Student: The target is a heavy-metal-associated domain from an Acidithiobacillus protein, and the binder is an antibody Fv.

Target: MVHAASATSIFKVPSMSCGDKACETAIYIALHRMPGVEHIRIDDMKRTVTVTYDSKKMSAPVLLRTFQRIGYPASLVHG

Starting Fv: VH: EVQLVESGGGLVQPGGSLRLSCAASGFTFKKSSMSWVRQAPGKGPEWVANIYHHNGLTHYVDSVKGRFTISRDNAKNSLYLQMNSLRAEDTAVYYCARINAIYGTFDYWGQGTLVTVSS VL: DIQMTQSPSSLSASVGDRVTVTCRASEFIIDNLNWYQQKPGKAPKVLIYAADKLQSGVPSRFSGSGSGTDFTLTISSLQPEDFATYYCQQSLGLSWTFGQGTKLEIK

Computed backbone of the complex, before any changes:
């Protein structure tokens, strides 16, 4: 199902590996609670986080600021 | 019971240095990210610095960058703030705080230690 | 930096009153807004996080509402222990900024 306002951004998160799932869980919770976030895919091997969101409610710049807030600096790779 | 006890405040001349300490108890310190927050007389609080537990990343408010250093010693359950090149505008009560980075809250605070920068 | 402006700066109220305090952000912060209570000589204490979520141990007479740029803290029936200064704080990014405070005094 394609949502007309949906957007997808891919973020590189070099520091997200921490030996257990605590880092991945923290990232997931912080992003998932944000309004407009629809889907989150975390790839620990590639150290990427893919976020699908309603572009009327959320944006890549806000997502980047959220990564910084939780202590996992990120850069936008795509979208 | 979570306790955060700050120490090391006092009177210092402009250009001087001071080191603040915060002793933590009642929670797993090494798994908690920590902060210093200051409050000048008659003003609202101002975030100063964060240190994240998982990677040791630090961030500072622009007005203190290059002058203040936040650090921690997990073996001693202690948080520190080294303050150099102090200015009159750094005068404040300095609070040690535990943060919840998911929501960006300061969910536990100490009682603070007063730093006065005056000639 | 995101500026946070509180209104009013102070107000007087009686026990039992319904009290509202407002907070406006200089840019869209979604729900990244927290409320704190500070009594004289004490550190602030978090009341509300994520605009409308009540912190554990905080009485249910406290509530928060709003999103985007305009936020409200409400005390439904003021109690003697509620006379304090209230601060809002945004947490959108790294630079977490507070409002200037609203002082609530007994009438």
């Amino acid at each position: 199902m394609v949502h007309a306002a949906s957007a997808t951004s891919i973020f590189k998160v070099p520091s997200m590996s921490c030996g257990d799932k605590a880092c991945e869980t923290a990232i997931y919770i912080a992003l998932h609670r944000m309004p407009g976030v629809e889907h989150i895919r975390i790839d620990d091997m590639k150290r990427t986080v893919t976020v699908t969101y309603d572009s009327k409610k959320m944006s890549a710049p806000v997502l980047l600021r959220t990564f910084q807030r939780i202590g996992y600096p990120a850069s936008l790779v795509h979208g | 019971e979570v306790q955060l006890v700050e120490s090391g405040g006092g009177l210092v001349q402009p250009g001087g240095s001071l080191r603040l300490s915060c002793a933590a108890s009642g929670f797993t310190f090494k798994k908690s990210s920590m902060s210093w927050v200051r409050q000048a007389p008659g003003k609202g609080p101002e975030w100063v610095a964060n240190i994240y537990h998982h990677n040791g990343l630090t961030h500072y408010v622009d007005s203190v960058k290059g002058r203040f250093t936040i650090s921690r010693d997990n073996a001693k359950n202690s948080l520190y703030l080294q303050m150099n090149s102090l200015r009159a505008e750094d005068t404040a009560v300095y609070y040690c705080a535990r943060i919840n980075a998911i929501y960006g809250t300061f969910d536990y605070w100490g009682q603070g230690t007063l730093v006065t920068v005056s000639s | 930096d995101i500026q946070m402006t509180q209104s009013p700066s102070s107000l007087s109220a009686s026990v039992g009153d319904r009290v509202t305090v407002t907070c406006r952000a200089s840019e869209f912060i979604i729900d990244n807004l927290n409320w704190y209570q500070q009594k004289p000589g004490k550190a602030p204490k978090v009341l509300i996080y994520a605009a409308d979520k009540l912190q554990s141990g905080v009485p249910s007479r406290f509530s928060g509402s709003g999103s985007g740029t305009d936020f409200t803290l409400t005390i439904s029936s003021l109690q003697p222990e509620d006379f304090a200064t209230y601060y809002c704080q945004q947490s959108l990014g790294l630079s977490w900024t507070f409002g200037q405070g609203t002082k609530l005094e007994i009438k």

Where is the site?

Tutor: It spans helices bearing target R33, R65 and R69, and loops around P35, M58 and G71. Numbering runs sequentially along each chain, not by an antibody scheme. Structures and binding effects here are all computed, never measured.

Student: Each design alters the template, the best so far. Light I30 rests against target P35 and V62, and light L92 against R65. What do I30N and L92S do together?

Tutor: They are predicted to diminish binding. N30 hydrogen-bonds to the R33 backbone, S92 only grazes R65 and R69, and heavy A101 loses its backbone bond to R69. Lost packing may contribute, but neither mutation is isolated.

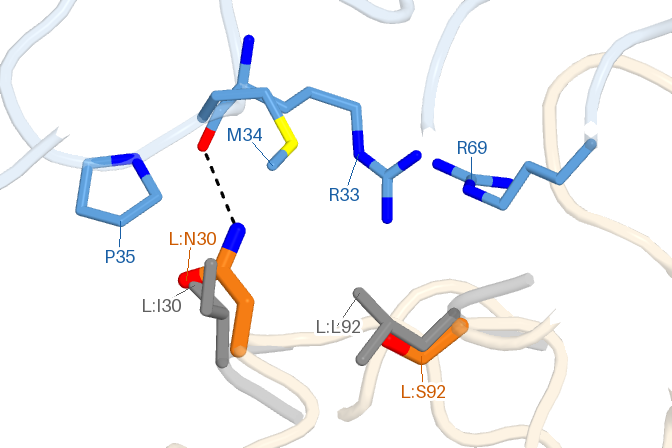
Light I30N and L92S near target R33, P35 and R69, with the old binder overlaid on the new pose: old side chains gray, new ones orange, target residues blue. Dashes in these pictures mark polar contacts in a single prediction; the text goes by what most predictions agree on, which may be fewer bonds.

Student: Light W96 lies against target R69. What about W96T?

Tutor: This is expected to be a stronger binder and becomes the template. T96 makes no lasting target contact, so the contacts don't explain the gain; perhaps the indole crowds R69.

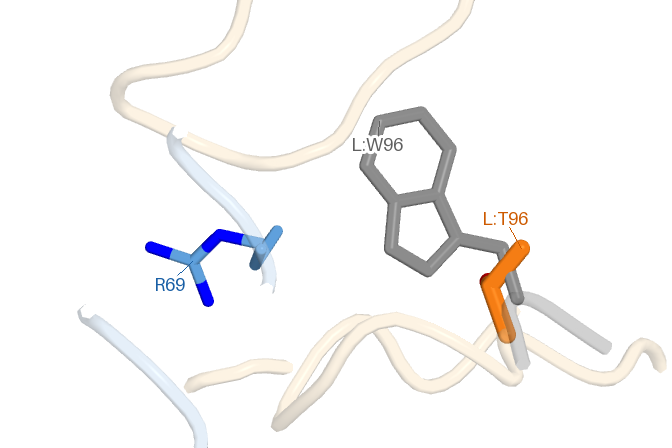
Light W96T with target R69.

Student: Light I30 now touches target P35, M58 and V62, and light L94 touches Q68. Suppose I30N comes with L94F?

Tutor: The pair is predicted to be advantageous, and both carry forward. N30 hydrogen-bonds to the P35 and K57 backbones and touches M58, while F94 stays against Q68. An amide plausibly suits exposed loop backbone, though credit cannot be divided.

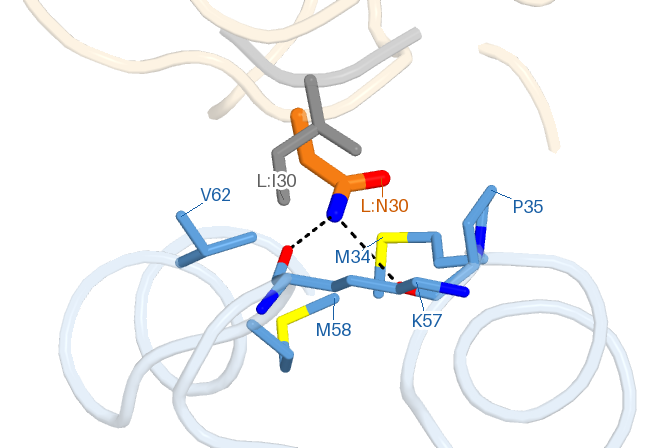
Light I30N among target P35, K57, M58 and V62.

Student: And light L92S alone? The leucine contacts target V62 and R65, and its backbone bonds to R69.

Tutor: It is predicted to boost binding and joins the template. S92 keeps the R69 bond and adds a hydrogen bond to R65, while light I2 and F28 also reach R65. A small hydroxyl probably lets these neighbours close in. Given the earlier pairing, that benefit may depend on context.

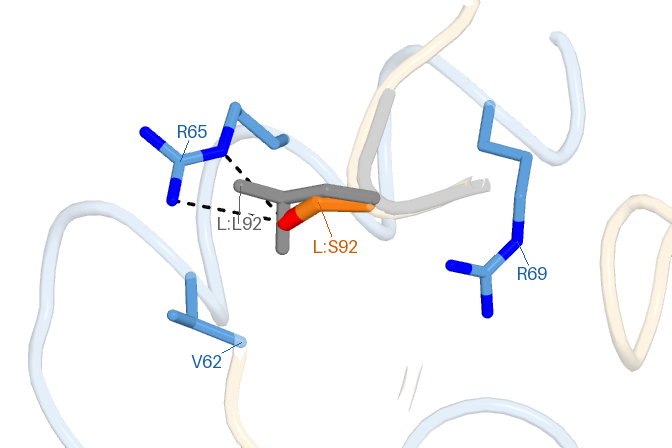
Light L92S beside target V62, R65 and R69.

Student: What if that serine, bonded to R65 and R69, changes again, as light S92Y?

Tutor: A much weaker binder is expected, so serine stays. No reliable pose emerges; the ring may simply be too large.

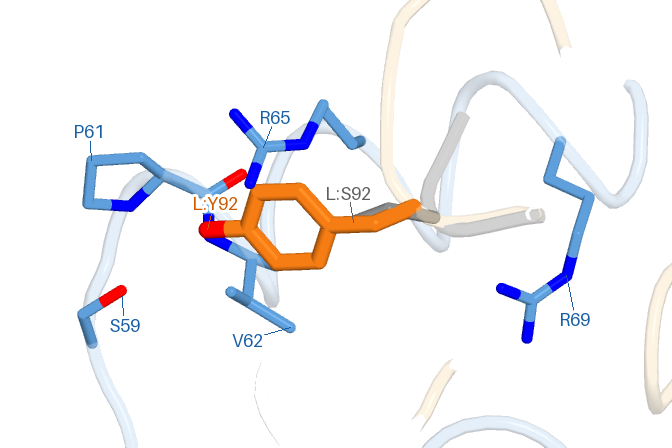
Light S92Y overlaid on the earlier pose, near target V62, R65 and R69.

Student: Heavy G104 brushes target R69, and light G93 brushes R65 and R69. How do G104W and G93Q fare?

Tutor: Together they are predicted to be severely damaging, and both glycines remain. W104 meets R69 and Q93 meets R65, but heavy A101 loses its hold on R69 and I70. Added bulk or altered loop geometry could be responsible.

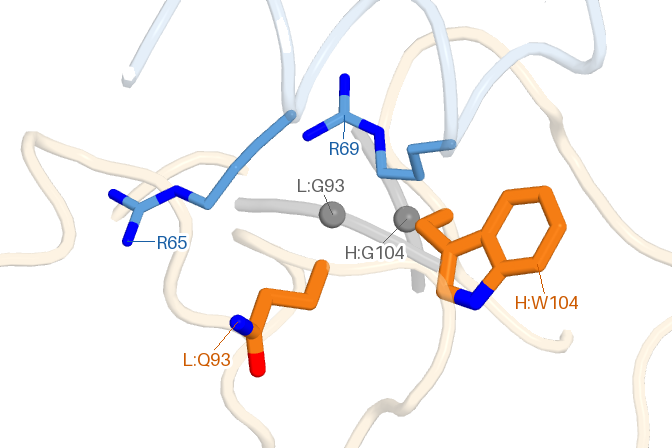
Light G93Q and heavy G104W around target R65 and R69.

Student: Heavy L57 covers target G71 and P73. What happens with L57I?

Tutor: It is predicted to be tolerated, without displacing the template. I57 keeps only P73, suggesting that the G71 contact matters little here.

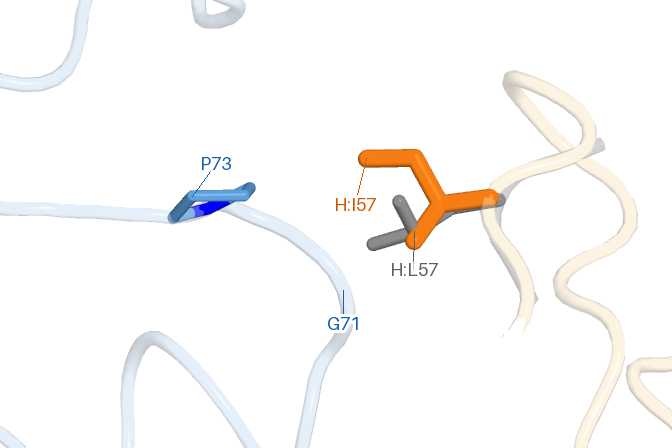
Heavy L57I near target G71 and P73.

Student: Light F94 leans on target Q68. And F94H?

Tutor: Predicted binding is about the same, and phenylalanine stays. H94 also leans on Q68, so either ring seems to serve.

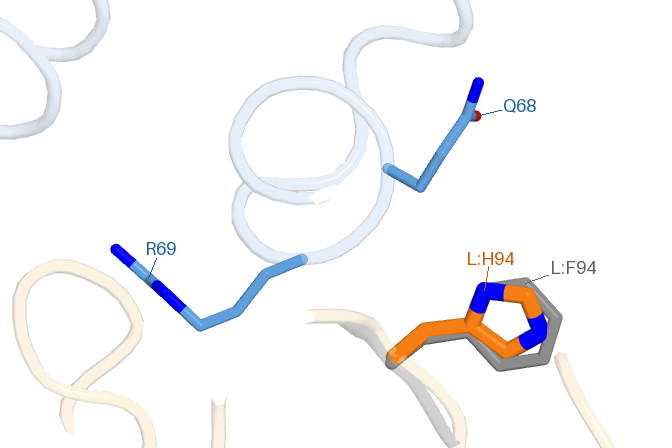
Light F94H beside target Q68 and R69.

Student: Light N32 hydrogen-bonds to target R33 and R69. How about N32D, plus F94K at the Q68 contact?

Tutor: Expect a weaker binder; neither is kept. D32 forms salt bridges with both arginines and K94 touches Q68, but packing at I70 and V62 slips. Burying a charge at 32, or adding lysine near a basic surface, might outweigh those bridges.

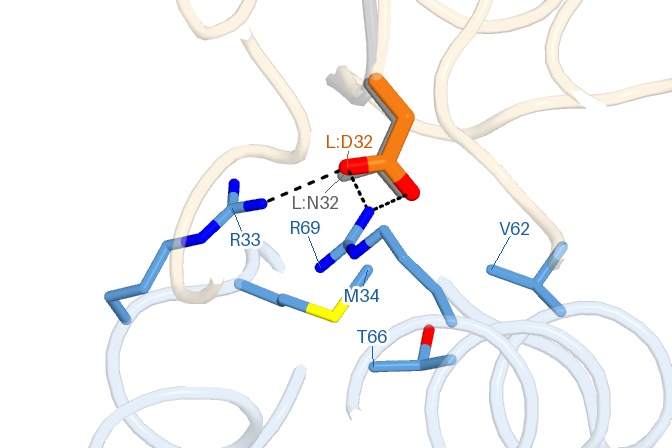
Light N32D near target R33 and R69.

Student: Light D31 forms a salt bridge with target R33 and touches P35, while light A50 skims R33. What of D31F with A50Y?

Tutor: They are predicted to diminish binding sharply and are dropped. Both rings reach P35, and Y50 also M34, but the salt bridge disappears, as do heavy A101's contacts. Nonpolar packing apparently cannot compensate.

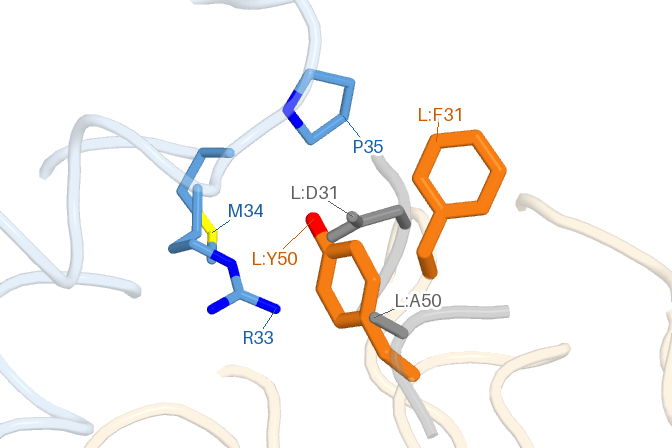
Light D31F and A50Y by target R33, M34 and P35.

Student: Heavy A101 and light S91 both bond to target R69 through their backbones, and A101 touches I70. What do A101T and S91Y do?

Tutor: The model predicts a far weaker binder, leaving the template unchanged. The pose shifts: Y91 still bonds to R69 and lies against it, but heavy T101 and I102 lose their bonds to it. Either larger side chain could crowd this arginine.

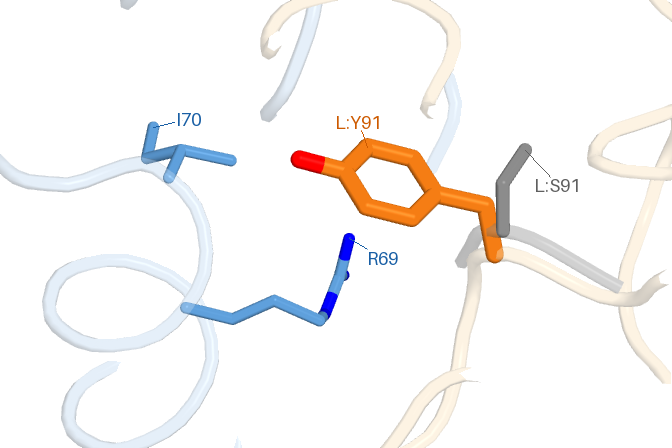
Light S91Y near target R69 and I70, with the old binder overlaid on the new pose.

Student: Light E27 makes a salt bridge with target R65. What about E27Q?

Tutor: That is predicted to be highly damaging, so glutamate stays. Q27 has no persistent target contact. Since the two are similar in size, the charge is probably what counts.

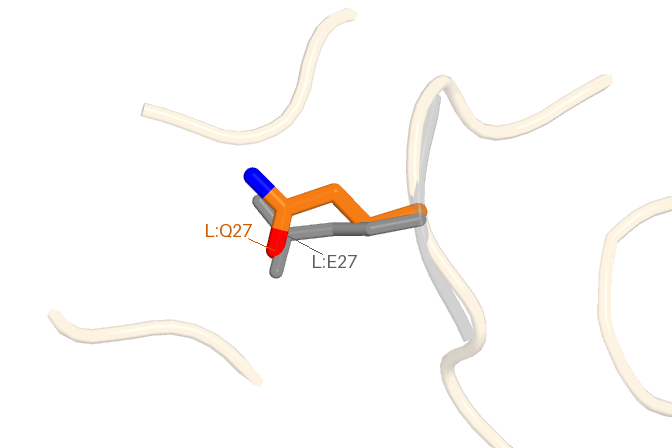
Light E27Q, with the old binder overlaid on the new pose and no target residue near enough to draw.

Student: Heavy I102 sits against target I29 and A30, with backbone bonds to R33 and R69. And I102K?

Tutor: Predicted binding falls steeply, and isoleucine remains. K102 touches I29 and R33 but loses both bonds. A positive charge likely suits neither the hydrophobic patch nor the neighbouring arginines.

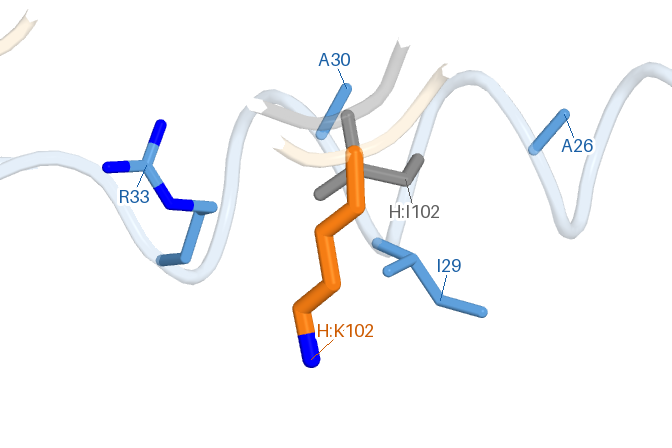
Heavy I102K among target A26, I29, A30 and R33.

Student: Heavy N100 has no regular contact with the target. What does N100D do?

Tutor: It is predicted to be neutral and is not adopted. D100 finds no target partner either, so the extra negative charge seems to go unused.

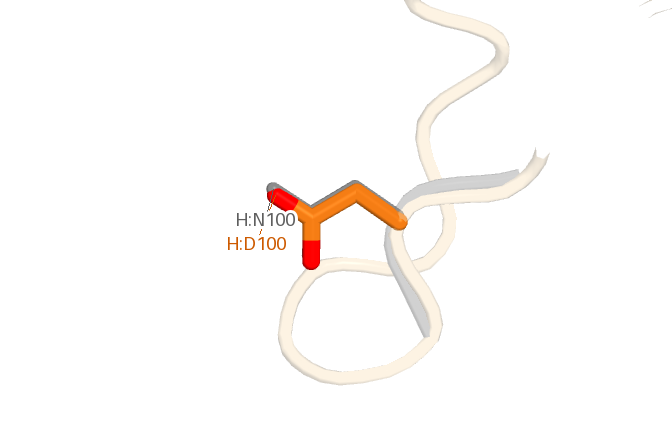
Heavy N100D, with no target residue near enough to draw.

Student: Back at light D31, paired with target R33 and touching P35, how does D31L fare?

Tutor: It is expected to be a weaker binder, so aspartate stays. L31 retains P35 but forfeits the salt bridge, and light N32 loses its R69 bond. Both hydrophobic replacements thus point to a useful charge here.

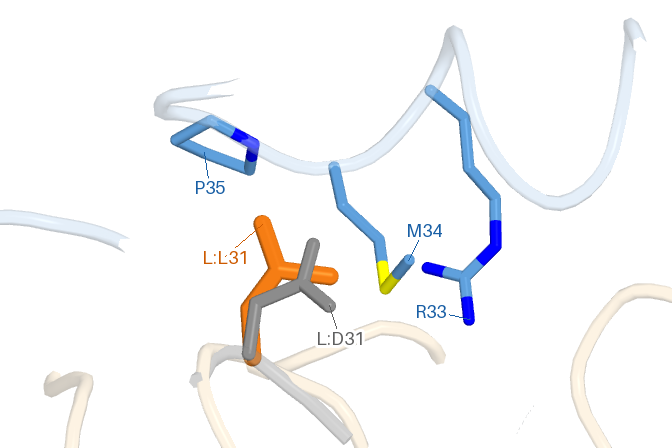
Light D31L beside target R33, M34 and P35.

Student: Heavy H54 hydrogen-bonds to the target G71 backbone and nestles against G71 and Y72. What about H54M?

Tutor: It is predicted to diminish binding greatly and is set aside. The model gives no dependable pose. Methionine presumably cannot replace the flat, hydrogen-bonding ring.

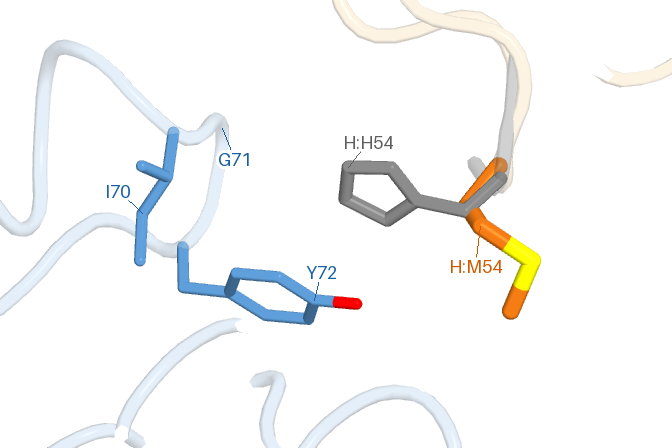
Heavy H54M overlaid on the earlier pose, near target I70, G71 and Y72.

Student: Which design comes out best overall?

Tutor: The one carrying light I30N, L92S, L94F and W96T. It is expected to be a much stronger binder than the start, with a confidently modelled interface.

Final Fv: VH: EVQLVESGGGLVQPGGSLRLSCAASGFTFKKSSMSWVRQAPGKGPEWVANIYHHNGLTHYVDSVKGRFTISRDNAKNSLYLQMNSLRAEDTAVYYCARINAIYGTFDYWGQGTLVTVSS VL: DIQMTQSPSSLSASVGDRVTVTCRASEFINDNLNWYQQKPGKAPKVLIYAADKLQSGVPSRFSGSGSGTDFTLTISSLQPEDFATYYCQQSSGFSTTFGQGTKLEIK

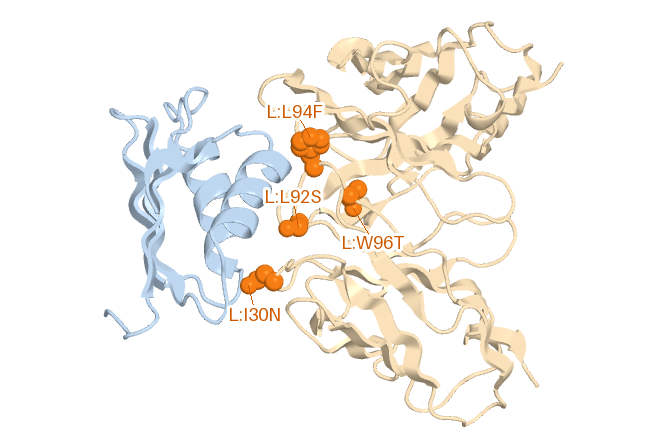
The final complex, with the target pale blue, the binder pale orange and side chains differing from the start as orange spheres.

Student: So what does this target want from a binder?

Tutor: The predictions favor well-placed partners for its arginines: acidic light E27 for R65, acidic light D31 for R33, and neutral light N32 bridging R33 and R69. R69 also takes backbone bonds from heavy A101 and I102 and light S91 and S92. Small side chains suit light 92 and 96, and hydrophobic heavy I102 suits target I29 and A30.

At the target's loops, they favor heavy H54 against G71 and Y72 and, less certainly, light N30 bonding to P35 and K57. Heavy 57 accepts leucine or isoleucine, and light 94 phenylalanine or histidine. They argue against removing the acidic partners, putting lysine at heavy 102 or methionine at heavy 54, and adding bulk around R65 and R69.